Q: The target is a phage envelope protein.

Target sequence: MFTLQQIDELHARLGKAKTLALYVRSLHAIGVEHYESYVADGHSEYFGKDGYTIVSPPVHNPLVIADVSQPESFLQHLRRHELGETGYMDMSRGLAESGIEKWSVDAVGMTMTFYDMAGNAMLVNEIS

Starting nanobody: EVQLVESGGGLVQPGGSLRLSCAASGVTDPVIGGGWFRQAPGKGREFVATHGTTGGSTRTNYADSVKGRFTISRDNAGNSVYLQMNSLRAEDTAVYYCLFVVDDPDYLGYPRQYWGQGTQVTVSS

Predicted complex (target, then binder):
Amino acid sequence: MFTLQQIDELHARLGKAKTLALYVRSLHAIGVEHYESYVADGHSEYFGKDGYTIVSPPVHNPLVIADVSQPESFLQHLRRHELGETGYMDMSRGLAESGIEKWSVDAVGMTMTFYDMAGNAMLVNEIS
Amino acid sequence: EVQLVESGGGLVQPGGSLRLSCAASGVTDPVIGGGWFRQAPGKGREFVATHGTTGGSTRTNYADSVKGRFTISRDNAGNSVYLQMNSLRAEDTAVYYCLFVVDDPDYLGYPRQYWGQGTQVTVSS
Repeated sequence: MFTLQQIDELHARLGKAKTLALYVRSLHAIGVEHYESYVADGHSEYFGKDGYTIVSPPVHNPLVIADVSQPESFLQHLRRHELGETGYMDMSRGLAESGIEKWSVDAVGMTMTFYDMAGNAMLVNEIS
Repeated sequence: EVQLVESGGGLVQPGGSLRLSCAASGVTDPVIGGGWFRQAPGKGREFVATHGTTGGSTRTNYADSVKGRFTISRDNAGNSVYLQMNSLRAEDTAVYYCLFVVDDPDYLGYPRQYWGQGTQVTVSS
């Protein structure tokens, strides 16, 4: 059974952009099959085998997620963050304004999918 | 290097009060949130109280088990966070950990979290 403490320890060591693939593989090694991170308050849900689930607490004040998604704005905010030009909060505000509710990381398939409020997959990236 | 030091724990009778403090040093990136968690013997780390900052506003969240009894606050002039614990019960006995959530631009998709070493709170009749 994985714990939030184990995840936090892995993230501290491997949560950077250049080590993302190793971070996700390490999460899988402790039993995480996928996780979802929510834009509105920064909490995450981690899912393992047999319905095992743990939930992190909110990490920031709530943001309002736009009801109508804006794909080009979303991609610009995401890319700037991936390039290290913006921090987590600036990215989160941009994604919220662009209508993104959450992203899902599949630790088995090594993909990351971004969803709007209606559940539409707005982007699917391979984690490499 | 970021370091967190918790203080203010100790032994107290049921119904008593304690005030926990957590001081951060070495923080060079924005603090966007934080809080207090606790861990009783043989149990996992449990959410107690969190705060977040966005555009100068602060919002707080509390675990149902502590609502109305515990109050989280923050020193606006520094990197310190506090937990005022009133009407303490035996079930509040735990090691209490502070958390600072920092917007480190090197970290992708999830902010950097820093945890204190813990301070023991024991509520015993």

A: The structures and binding effects discussed here are all predicted, not measured.

Q: Numbering each chain sequentially, the binder's G109 in CDR3 makes a backbone hydrogen bond to target H81. What does G109S do?

A: It scores below the starting design, which remains the parent. The variant has no reliable docked structure, so contacts cannot explain the drop. Possibly a hydroxyl suits the largely hydrophobic surroundings poorly.

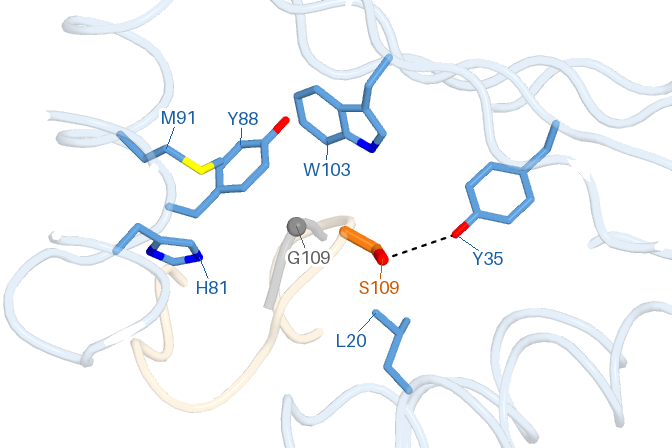
G109S near target Y35, H81 and W103, with the old side chain gray, the new one orange and target residues blue. Only one of the repeated predictions is pictured each time, with dashes for its possible hydrogen bonds; only those that persist from model to model count as bonds in the text.

Q: Binder Y110 rests against target H11 and makes a backbone hydrogen bond to it. How does Y110R fare?

A: It is predicted to improve binding and becomes the parent. Arginine keeps both H11 contacts, adding a salt bridge to target D8 and a hydrogen bond to target Y46, though binder G109 loses its bond to H81. This site seems to prefer a polar group to an aromatic ring.

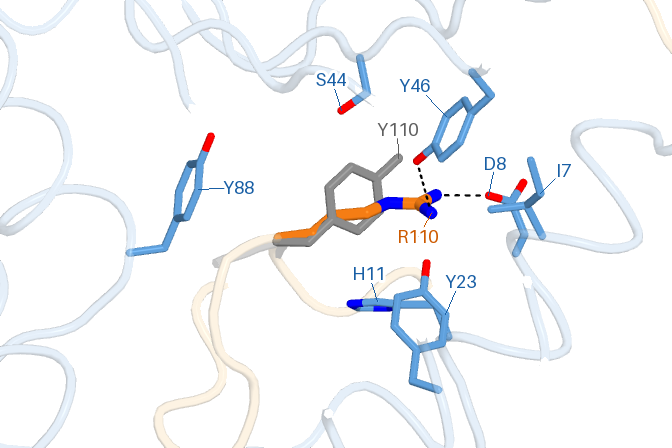
Y110R among target D8, H11 and Y46.

Q: What about L108F? That CDR3 leucine touches target A17 and H81 and bonds backbone to backbone with G15.

A: The variant scores above the parent and is carried forward. Phenylalanine retains those contacts and also reaches target L20, L78, E82 and M112, probably filling a mostly hydrophobic pocket more completely. Binder G109 regains its bond to H81, while binder T54 loses one to target N61.

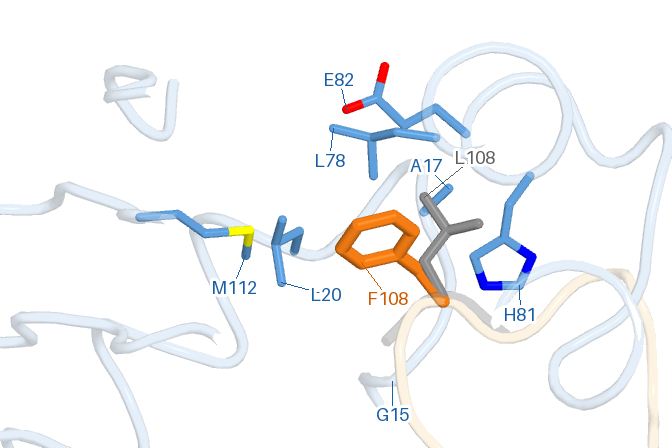
L108F with target A17, L20, L78, H81 and M112.

Q: Binder D103, also in CDR3, lies against target G87 and Y88 and hydrogen-bonds to the backbone of Y88 and M89. What happens with D103Y?

A: It scores far below the parent and is dropped. No dependable binding mode emerges. A small carboxylate can accept hydrogen bonds from neighboring backbone amides, an arrangement that bulky tyrosine probably cannot reproduce.

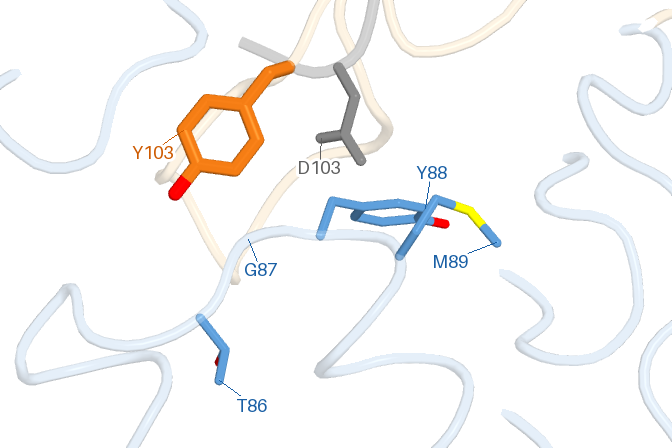
D103Y beside target G87, Y88 and M89.

Q: And V101P, where the CDR3 valine only grazes target V59?

A: Predicted binding is essentially unchanged, so valine stays. Proline grazes V59 too. Elsewhere, contacts appear with target D8, P57 and M89, and a backbone bond to target A17 disappears. Either small nonpolar residue seems adequate.

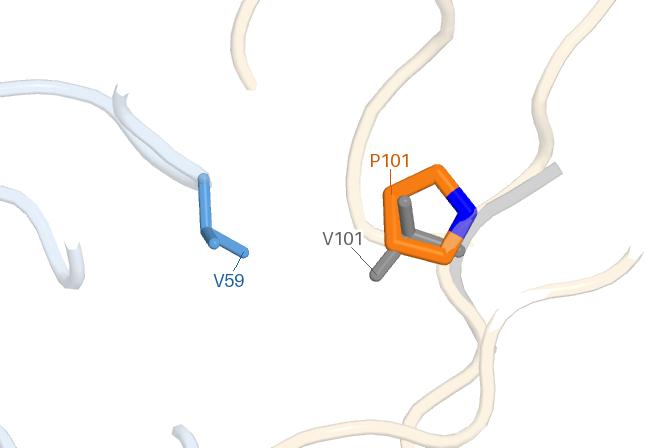
V101P next to target V59.

Q: Binder T53 in CDR2 has no consistent target contact. What does T53R do?

A: It scores level with the parent and is not kept. Arginine only brushes target H60 and M89, presumably too lightly to matter.

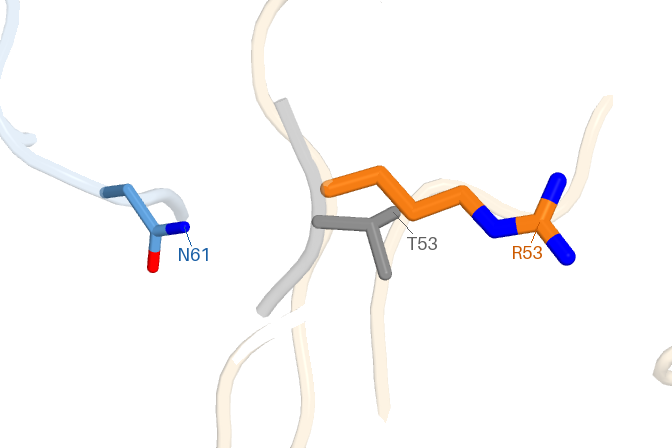
T53R near target N61.

Q: In CDR1, binder I32 sits against target M89. How does I32T compare?

A: This mutation is predicted to impair binding, so the parent stands. Threonine still touches M89, so no lost partner explains the result. A smaller, more polar side chain may simply cover methionine less well.

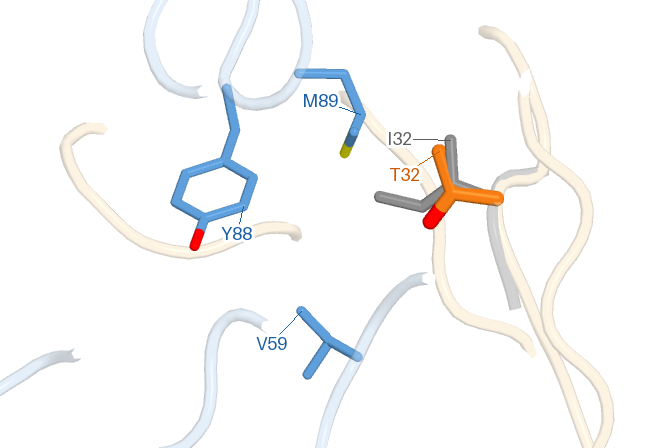
I32T with target V59, Y88 and M89.

Q: What about D103G with Y107E? The aspartate holds the target backbone at Y88 and M89, while the CDR3 tyrosine lies along target H11, A12, G15 and K16, bonding to A12's backbone.

A: Together they score far below the parent, and both are discarded. The binder cannot be placed with confidence. Losing either the carboxylate's hydrogen bonds or the ring's packing could be responsible, and this variant cannot separate them.

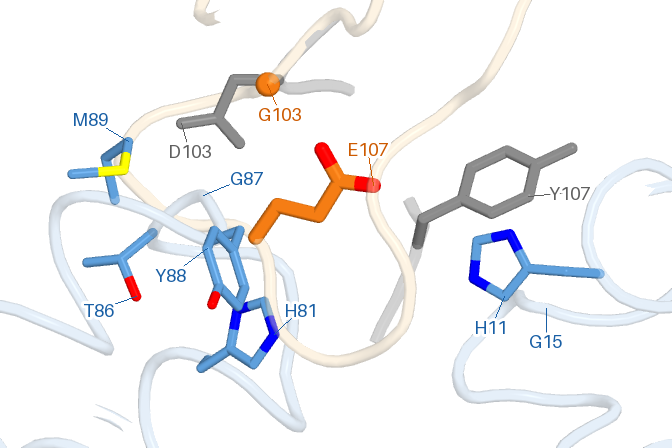
D103G and Y107E laid onto the parent's pose, near target H11, G15, Y88 and M89.

Q: Suppose that aspartate changes through D103H, alongside P111Y, whose CDR3 proline touches target V59 and Y88?

A: The pair is predicted to impair binding severely and is set aside. Its docking is too uncertain to assign contacts. Every variant lacking D103 so far fares much worse, which points to the aspartate, although tyrosine at 111 might also crowd the interface.

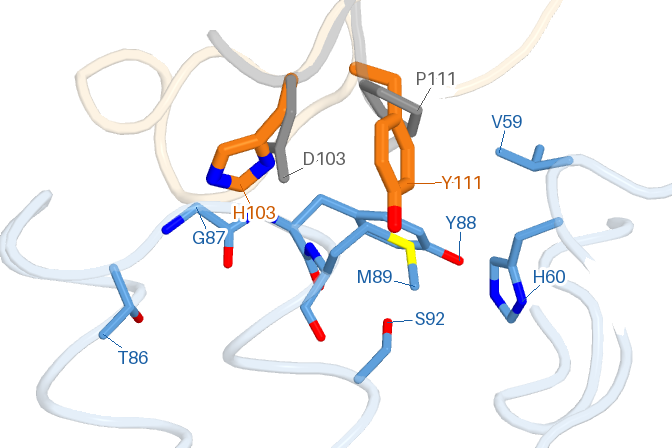
D103H and P111Y laid onto the parent's pose, near target V59, Y88 and M89.

Q: Binder R110 pairs with target D8 and contacts H11, while binder Q113 just reaches D8. What do R110N and Q113T do together?

A: They score above the parent, and both are carried forward. Asparagine keeps the H11 contacts and hydrogen-bonds to target S37, giving up the salt bridge. Threonine makes no lasting contact. Binder I32, F37 and F47 gain packing against target Y88, L4 and P57, respectively. Position 110 apparently needs no charge, but neither mutation can take the credit alone.

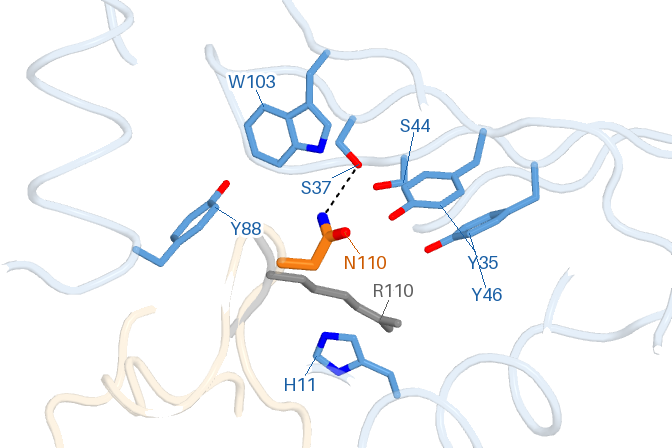
R110N among target H11, Y35, S37 and S44.

Q: How about T58I with R112L? Binder T58 in CDR2 skims target N61, and binder R112 in CDR3 leans on target A12.

A: The prediction hardly moves, and neither is kept. Each new side chain repeats its predecessor's contact, and binder I32 picks up target V59. The contact with A12 probably relies on side-chain carbons, which leucine also supplies.

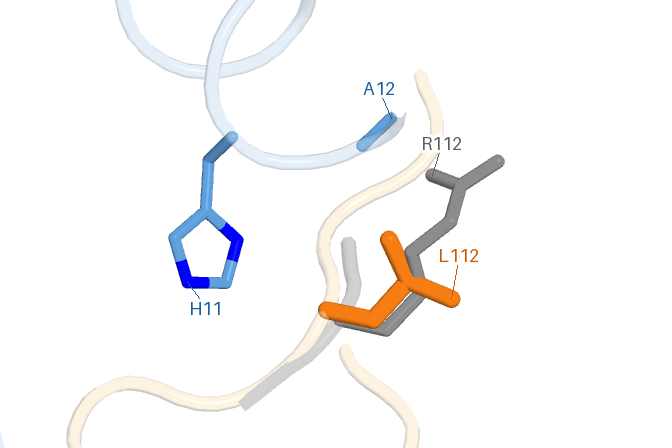
R112L beside target H11 and A12.

Q: In CDR2, binder R59 touches target P62 and makes a backbone hydrogen bond to target N61. What follows from R59H?

A: It scores about the same, leaving the parent in place. Histidine preserves both interactions and adds packing against N61. The side chain's identity may matter little to a bond involving backbone.

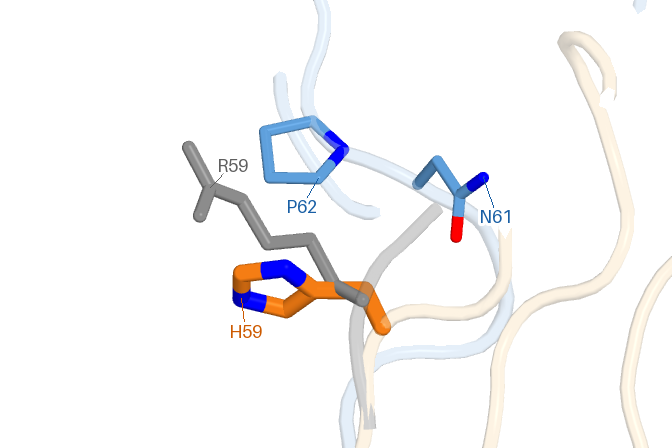
R59H with target N61 and P62.

Q: Binder G52, in the same loop, has only glancing contact with target V59, H60 and N61. What does G52I change?

A: Predicted binding stays about level, so glycine remains. Isoleucine packs against all three and target P58, and binder T54 gains contacts with H60 and N61. However, binder R59 loses its bond to N61 and binder V101 loses its packing against V59, so gains and losses may cancel.

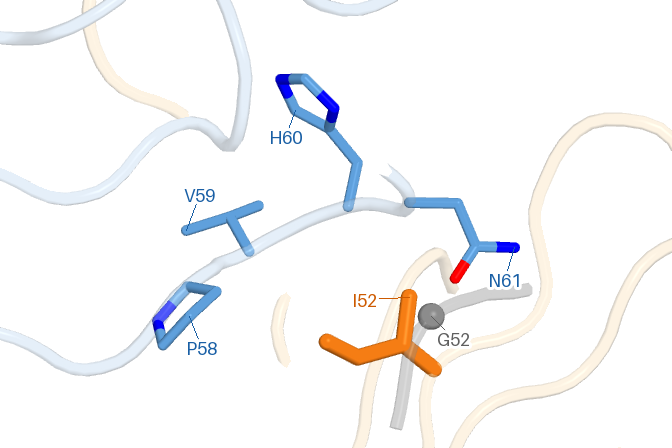
G52I along target P58, V59, H60 and N61.

Q: What about Y107R with G109L? The tyrosine lines target H11, A12, G15 and K16, and the glycine bonds to target H81.

A: The variant roughly ties with the parent and is not adopted. Arginine bonds to the backbone of H11 and A12 and touches H11 and K16, but brings its positive charge close to that lysine's. Leucine keeps the H81 bond and reaches target M91, W103, M112 and F114, while binder F108 trades target L78 and M112 for K16. One mutation could be masking the other.

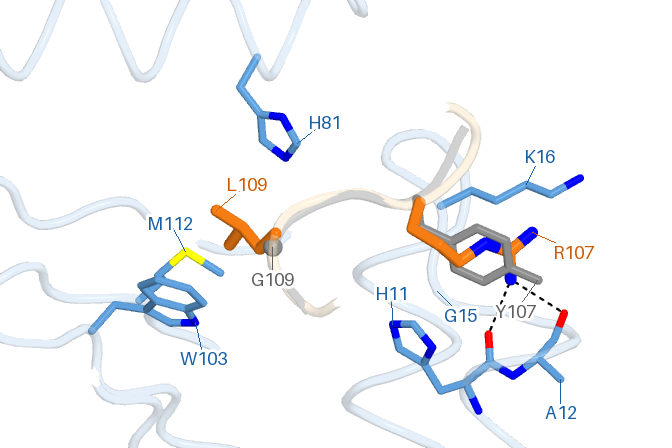
Y107R and G109L with target H11, K16, H81 and W103.

Q: And G109L alone, replacing the glycine bonded to target H81?

A: It too scores alongside the parent, which is retained. Leucine makes the same contacts, binder F108 makes the same trade, and binder N110 gains a hydrogen bond to target Y35. Positions 108 and 109 may compete for one hydrophobic region. The comparison also suggests that Y107R is roughly neutral, at least beside L109.

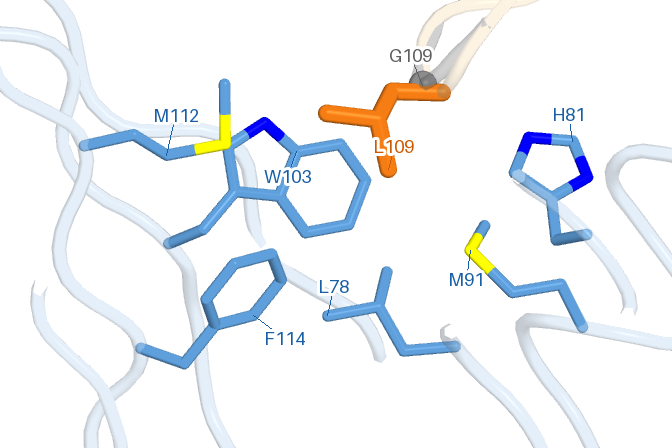
G109L among target H81, M91, W103, M112 and F114.

Q: Which design comes out best overall?

A: The one carrying L108F, Y110N and Q113T relative to the start. It scores far above the starting nanobody, and its interface is predicted with confidence.

Final sequence: EVQLVESGGGLVQPGGSLRLSCAASGVTDPVIGGGWFRQAPGKGREFVATHGTTGGSTRTNYADSVKGRFTISRDNAGNSVYLQMNSLRAEDTAVYYCLFVVDDPDYFGNPRTYWGQGTQVTVSS

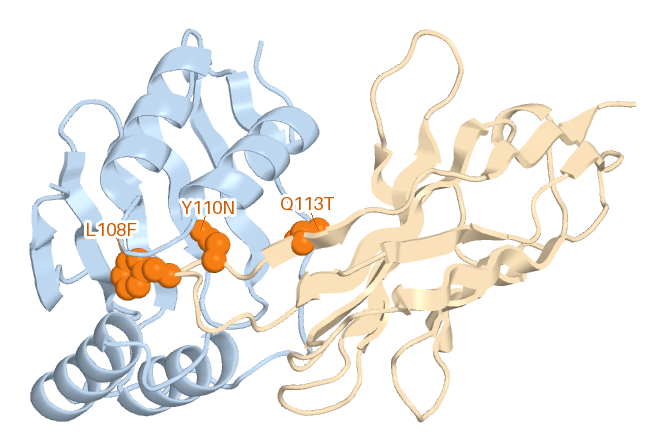
The final complex, with the target pale blue, the binder pale orange and side chains that differ from the start as orange spheres.

Q: What does this target want from a binder?

A: The predictions favor an interface led by CDR3. They prefer phenylalanine to leucine at binder position 108, in the pocket lined by target L20, L78 and M112, and aspartate at 103, against the backbone of target Y88 and M89. At 110 they favor a polar, nonaromatic hydrogen-bonding residue beside target H11, with asparagine scoring best, though only tested alongside Q113T. Hydrophobic isoleucine at 32 suits target M89. Binder Y107 and P111 add packing, while CDR2 and the framework cover the target loop from P57 to P62.

The predictions argue against replacing D103, or introducing threonine at 32 or serine at 109. Y107E and P111Y remain uncertain because each accompanies the loss of D103. Extra bulk at 52 or 109 brings no predicted gain, apparently because new contacts come at the expense of existing ones.